A binder for this site had to cover a greasy, partly aromatic loop and the strands beside it, while also accommodating the charged side chains and backbone polar groups scattered among them. The target was a ferrous iron transporter FeoA-like domain-containing protein from Sphingomonadales, possibly a single domain of it, and the binder was a nanobody. Every structure and binding outcome here was computed, and none was measured.

Target sequence: MTLDTFSPNIAAIIDGINWHNLKENEAHRLRSFGFEEGASIYVRHRGILFWRDPIVVQIGRMTIALRAKTARHIMLRPAENQDIGHG

Starting nanobody: DVQLVESGGGSVQAGGSLRLSCAASGKTSSLIAMGWFRQAPGKEREGVAAGLLLFDMTYYADSVKGRFTVSLDNAENTVYLQMNSLKPEDTALYYCAAEQLKPGAGGFIVRLIYWGQGTQVTVSS

The predicted pose of the binder on its target:
Amino acid sequence: MTLDTFSPNIAAIIDGINWHNLKENEAHRLRSFGFEEGASIYVRHRGILFWRDPIVVQIGRMTIALRAKTARHIMLRPAENQDIGHG
Amino acid sequence: DVQLVESGGGSVQAGGSLRLSCAASGKTSSLIAMGWFRQAPGKEREGVAAGLLLFDMTYYADSVKGRFTVSLDNAENTVYLQMNSLKPEDTALYYCAAEQLKPGAGGFIVRLIYWGQGTQVTVSS
């Protein structure tokens, strides 16, 4: 399941990233924000004012916004019991 | 609980420019986005342009891309629309909109959209 379609308000773990499908500057920026396999992530909300993106996420102590075209390269799985509700 | 005050509408010749502005007041602390919609007579309301208050991301309808620029002043909760190279088909009532997220009953997040009264833009050929 990819980040661009993942349900908001469900704690998740990054299961993989298709780094080769991202432009070099995009990949560098994601790494600097802590995007990596195993990282905890939480979708806060998707879309604004009837546009379908951004995907607004919390990762670590940061809140960031991604375009759907970037988010589709990030695979998630639901977090296990102890990870639910981290905000 | 959020009020939107629009200004800047009017009449111009085709090829001209106008700048719309909209200030939000009231309980604005949880606003996430502001933007512009328009409605011409007999047509559905359509999104024109929008931006996020806390992130440097903007959105445009294809029909205005390259001609219109949306910008936001986060400190004043104000959105602007610079409209250049105006065409007669841009004639419409332009509405400011703002989106707010609030906690609701049962732990749900409630999305609220506030609308301005609208400002008329008329482009003559």

Numbering runs sequentially along each chain, without an antibody scheme, and all substitutions were in the nanobody. At the start, its CDR1, CDR3 and framework F37 lay against the target's H45 and the loop residues I48, L49 and F50. CDR2 covered the target's W51, D53, P54, V56 and much of T63 to R67. Each mutant was made from the best design so far, called the working design, and compared with it.

The first mutant combined L52V, L54G and F55Y in CDR2, and its predicted affinity was higher. F55 had rested on the target's V56, T63, I64 and A65. Tyrosine kept the A65 contact and hydrogen-bonded to the T63 backbone, plausibly a good match for a strand offering both nonpolar surface and backbone partners. The shorter V52 stayed on the target's P54 but left I48, which the binder's I32 picked up. Position 54 made no lasting contact before or after. No single substitution could be credited, and all three were carried forward.

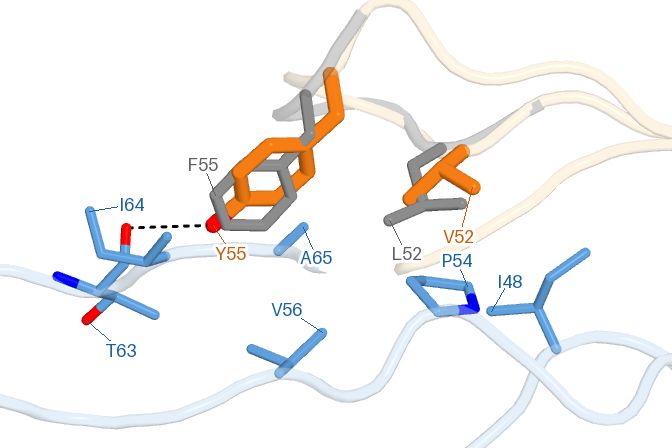
F55Y and L52V near the target's I48, P54, T63 and A65, with old side chains gray, new ones orange and target residues blue. In every panel, a dashed line is a polar contact in that particular model; the text counts only contacts that most of the models share.

With E99H, G104T, G106S and R111P in CDR3, predicted affinity rose. Like the glutamate, H99 lay against the target's I48 and L49 and hydrogen-bonded to the L49 backbone, but it may have spared that greasy loop a negative charge. R111 had hydrogen-bonded to the backbone of the target's R46 and G47, whereas proline leaned on H45. Positions 104 and 106 had no persistent contacts. In CDR2, Y55 now bonded to the target's A65 backbone, and the backbone of D56 to the target's R67. This became the working design.

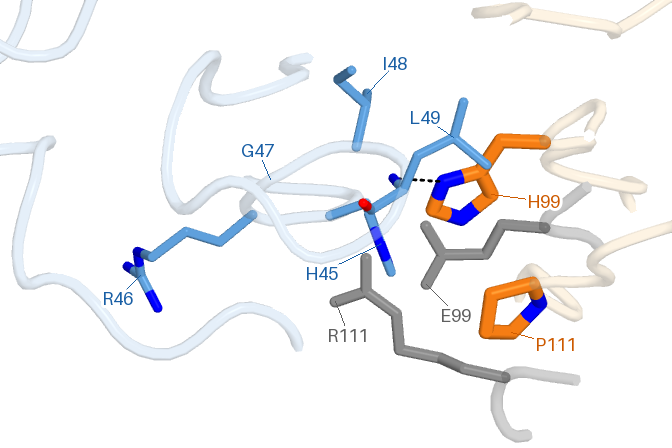
E99H and R111P beside the target's H45, R46, G47, I48 and L49.

D56G alone, in CDR2, ranked far lower and was discarded. The backbone hydrogen bond to the target's R67 disappeared, as did the bond from the binder's Y55 to the target's A65. Since glycine retains the backbone groups, a likely explanation was that its flexibility loosened CDR2.

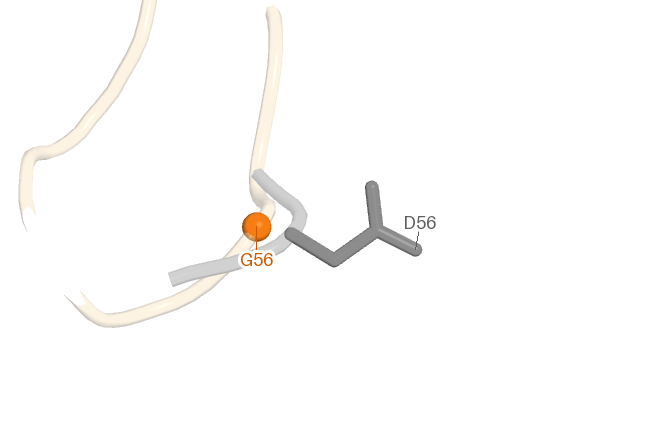
D56G, with the old binder laid onto the new pose and no target residue close enough to draw.

The CDR3 pair F108K and I109L scored above the working design and replaced it. F108 had found no regular partner, while lysine reached the target's N9. Leucine lay against the target's R44 just as isoleucine had. Trading an unengaged aromatic ring for a polar side chain may have helped, though neither change was tested alone.

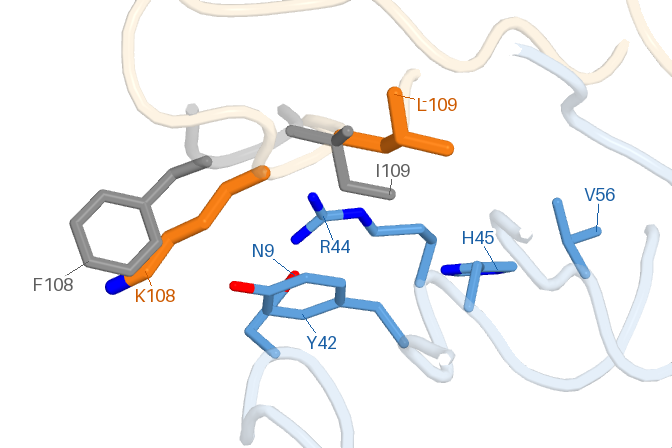
I109L and F108K with the target's N9, Y42, R44, H45 and V56.

Predicted affinity fell with Y59E in CDR2 and G107I in CDR3, and neither was kept. Y59 had touched the target's I48, W51, D53 and P54 and hydrogen-bonded to D53. Glutamate formed a salt bridge with the target's R67 but retained only W51 from that group. Position 107 kept its backbone bond to the target's R44. The new charge pair apparently did not repay the loss of the ring's broad coverage.

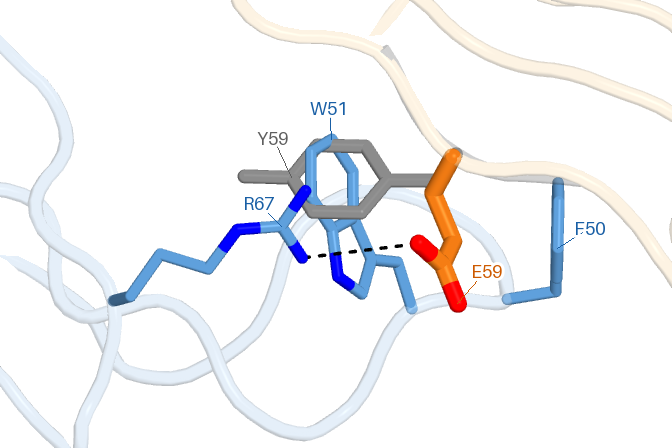
Y59E near the target's F50, W51 and R67, with the old binder laid onto the new pose.

A mutant carrying I32F in CDR1 with H99Y and P111K in CDR3 was less likely to bind, by the model, and was set aside. F32 extended from the target's I48 to P54, V56 and A65, and K111 stayed on H45. Y99 preserved the histidine's packing but hydrogen-bonded to the target's H45 instead of the L49 backbone. The binder's I113 and W115 also left the target's F50. Wider contact at position 32 was not enough, perhaps because the hold on the loop had changed.

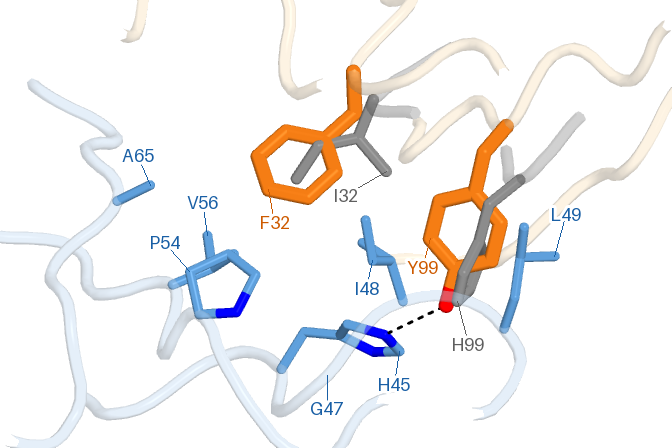
H99Y and I32F among the target's H45, I48, L49, P54, V56 and A65.

Y55F with H99F scored far below the working design, which stayed in place. Both substitutions put a purely nonpolar ring where a hydrogen-bonding one had been. F55 lay on the target's R29 and I64, with no bond to A65. F99 kept the target's H45 and I48 but lost both packing and hydrogen bonding at L49. The result suggested that ring bulk alone was insufficient at one or both positions.

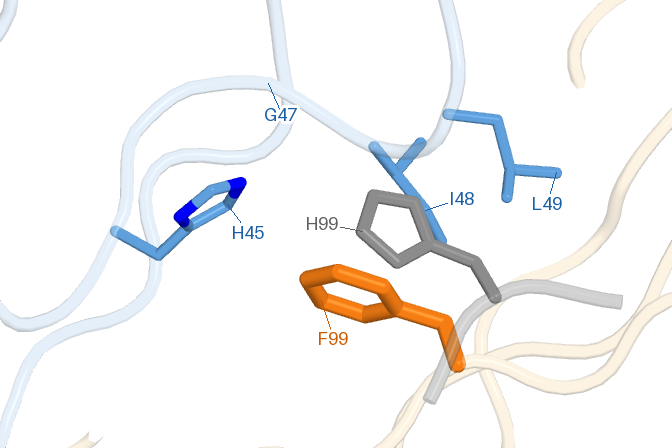
H99F beside the target's H45, G47, I48 and L49.

For A33V and G35V in CDR1, M57Y in CDR2 and K108S in CDR3, predicted affinity was far lower, and the set was dropped. The model could not place this mutant reliably, so its contacts were unknown. Previously, A33 and G35 had sat by the target's I48 and L49 loop, M57 had spanned the target's P54 and A65 to R67, and K108 had touched N9. Crowding by the three larger side chains was one possible cause.

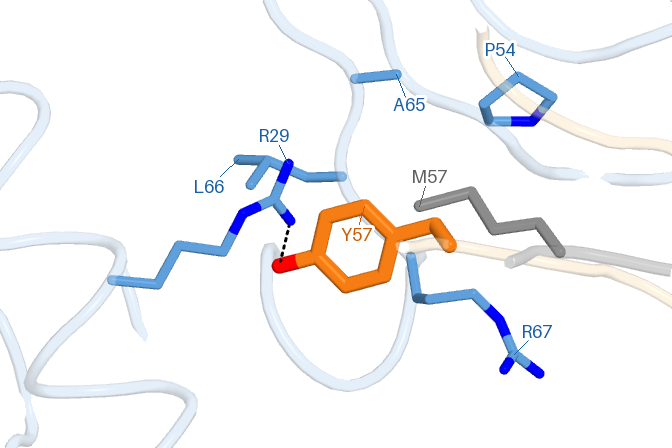
M57Y with the target's R29, P54, A65, L66 and R67.

The single CDR1 substitution A33G ranked lower and was not retained. Alanine's methyl group had nestled against the target's I48 and L49, which glycine only grazed. Even this small piece of nonpolar packing seemed to matter.

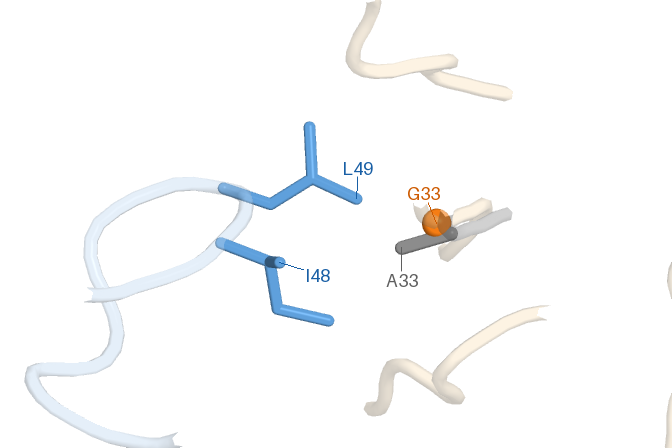
A33G next to the target's I48 and L49.

I113R in CDR3 was more likely to bind, by the model, and was adopted. Isoleucine had rested on the target's F50, while arginine merely brushed H45. The binder's F37 also lost contact with the target's L49, and its W115 with F50. These contacts did not explain the gain.

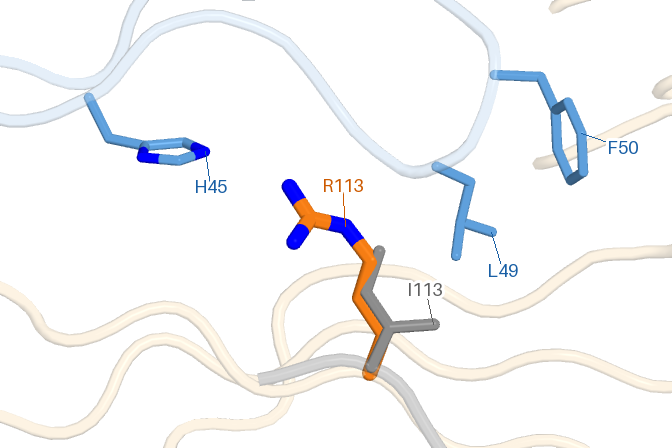
I113R near the target's H45, L49 and F50.

Combining D56G with the reversions H99E and P111R made predicted affinity fall sharply, so the working design stood. E99 retained its contacts with the target's I48 and L49, including the backbone bond, but lacked histidine's contact with H45. R111 also left H45 and returned to the backbone of the target's R46 and G47. G56 lost a slight contact with the target's R67, and the binder's Y55 again lost its bond to A65. D56G had been very costly alone, so the reversions could not be judged separately.

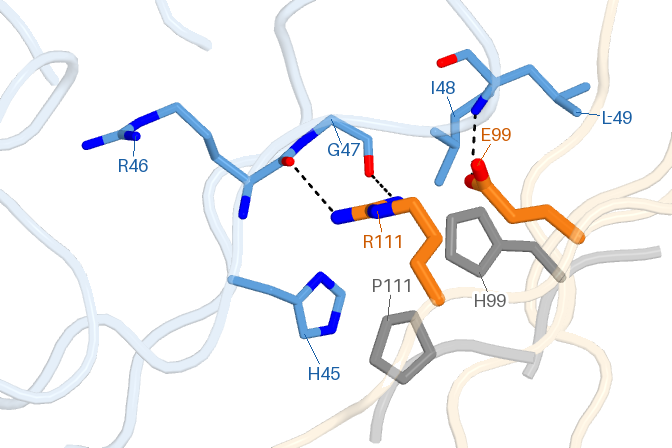
H99E and P111R beside the target's H45, R46, G47, I48 and L49.

G35R in CDR1, together with L101T, S106F and L109Y in CDR3, ranked far lower and was rejected. No dependable binding pose emerged. In the working design, G35 had been close to the target's L49, L101 on H45 and V56, and S106 and L109 by R44. Arginine may have been too large and charged for a place beside the leucine, but any of the four could have contributed.

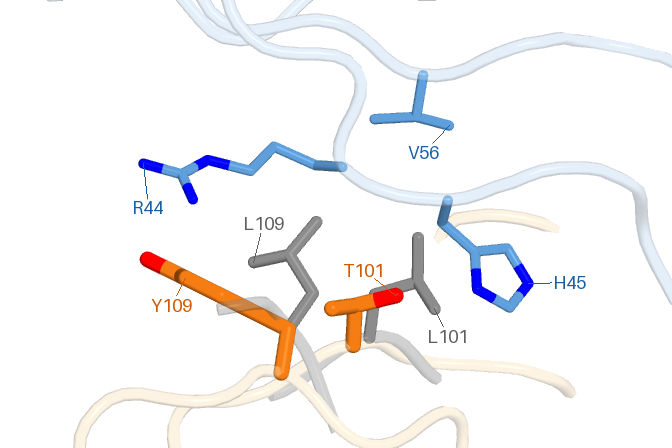
L109Y and L101T near the target's R44, H45 and V56, with the mutant laid onto the earlier design's pose.

L101N on its own gave a much lower predicted affinity and was discarded. This CDR3 leucine had bridged the target's H45 and V56, whereas asparagine made only a glancing contact with H45. The binder's P111 also came off H45, and its Y55 lost the bond to A65. A polar amide seemed a poor replacement for a nonpolar side chain that may have steadied the wider interface.

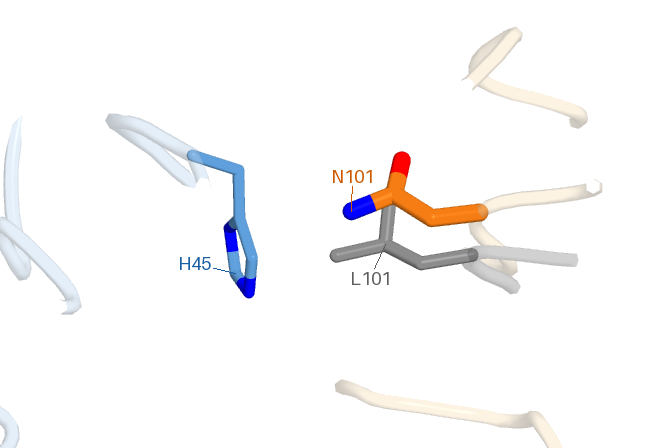
L101N beside the target's H45, with the old binder laid onto the new pose.

The pairing of I32F and H99G scored below the working design and was not kept. F32 added the target's V56 to its I48 contact, while the binder's L101 lost V56, suggesting competition for that surface. G99 hardly reached the target's L49, giving up histidine's hydrogen bond there and its packing on H45 and I48.

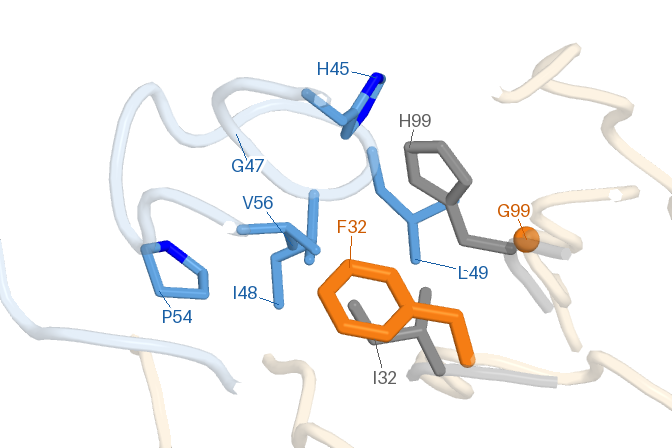
I32F and H99G with the target's H45, I48, L49, P54 and V56.

When Y55I was made alone in CDR2, predicted affinity fell steeply, and tyrosine was retained. It had covered the target's I64 and A65 and bonded to the A65 backbone, but isoleucine only skimmed A65. Together with the phenylalanine variants, this suggested that the strand suited a ring carrying a hydroxyl.

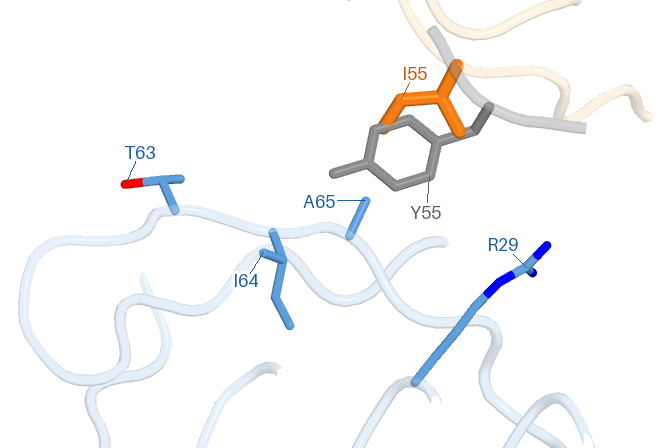
Y55I near the target's R29, T63, I64 and A65.

A33Y in CDR1 with Y59F in CDR2 was far less likely to bind, by the model, and was dropped. The docking arrangement was too uncertain to read contacts from. Tyrosine may not have fitted where A33 had met the target's I48, and F59 lacked the hydroxyl available to bond with the target's D53. The two effects could not be separated.

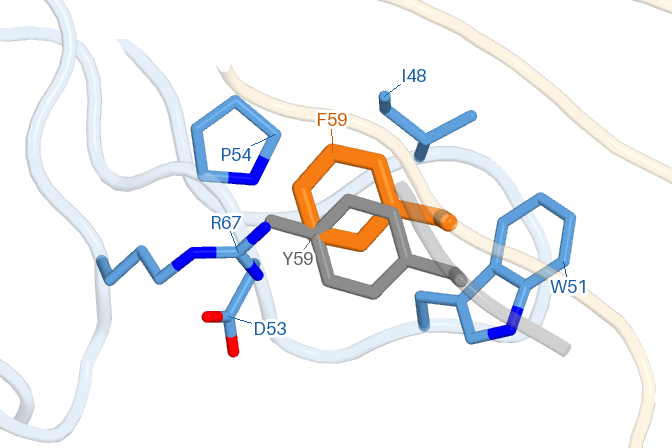
Y59F with the target's I48, W51, D53, P54 and R67.

With I32F, D56G, H99Y and the CDR3 substitution L112K, predicted affinity was lower, and the working design was unchanged. F32 again spread over the target's I48, P54, V56 and A65 as the binder's L101 lost V56. Y99 again exchanged the bond to the target's L49 backbone for one to H45. Position 112 had no stable contact either way, and G56 grazed the target's R67 as aspartate had. The decline was milder than in the other D56G mutants, so the cost of that glycine appeared to depend on context.

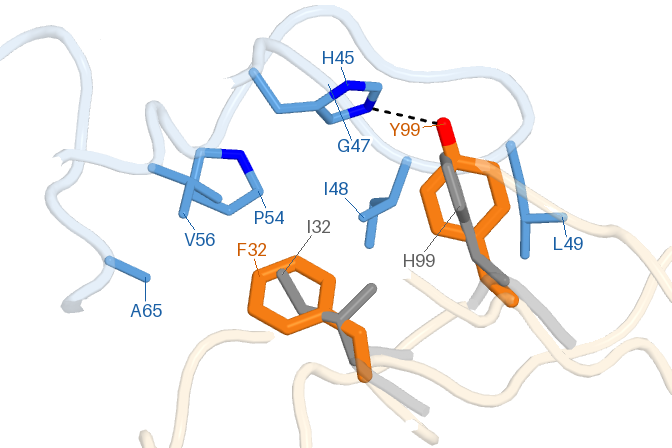
H99Y and I32F against the target's H45, I48, L49, P54, V56 and A65.

The best design overall was the one completed by I113R, which also carried L52V, L54G, F55Y, E99H, G104T, G106S, F108K, I109L and R111P. It ranked far higher than the starting nanobody, and its interface was predicted with confidence.

Final nanobody: DVQLVESGGGSVQAGGSLRLSCAASGKTSSLIAMGWFRQAPGKEREGVAAGVLGYDMTYYADSVKGRFTVSLDNAENTVYLQMNSLKPEDTALYYCAAHQLKPTASGKLVPLRYWGQGTQVTVSS

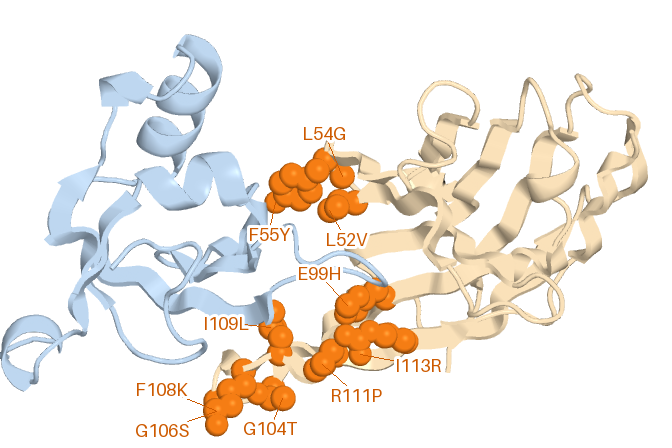
The whole final complex, with the target pale blue, the binder pale orange and side chains that differ from the start as orange spheres.

For this target, the predictions favored nonpolar packing combined with well-placed hydrogen bonds. Single substitutions gave the clearest support to the binder's Y55 at the target's I64 and A65, a nonpolar L101 across H45 and V56, and a small A33 against I48. They also favored aspartate over glycine at binder position 56, and arginine over isoleucine at 113. Evidence from combined changes pointed to H99 bonding to the target's L49 backbone, and to Y59 covering I48, W51 and P54 while bonding to D53. The binder's M57 along the target's A65 to R67, and its residues 107 to 109 at R44 and N9, extended the interface.

The predictions argued against removing the hydrogen-bonding groups at binder positions 55, 59 and 99, or making 101 polar. Larger residues at 33 or 35, and phenylalanine at 32, appeared only in combinations that ranked lower. An added salt bridge or a broader contact did not, in these models, make up for what was given up alongside it.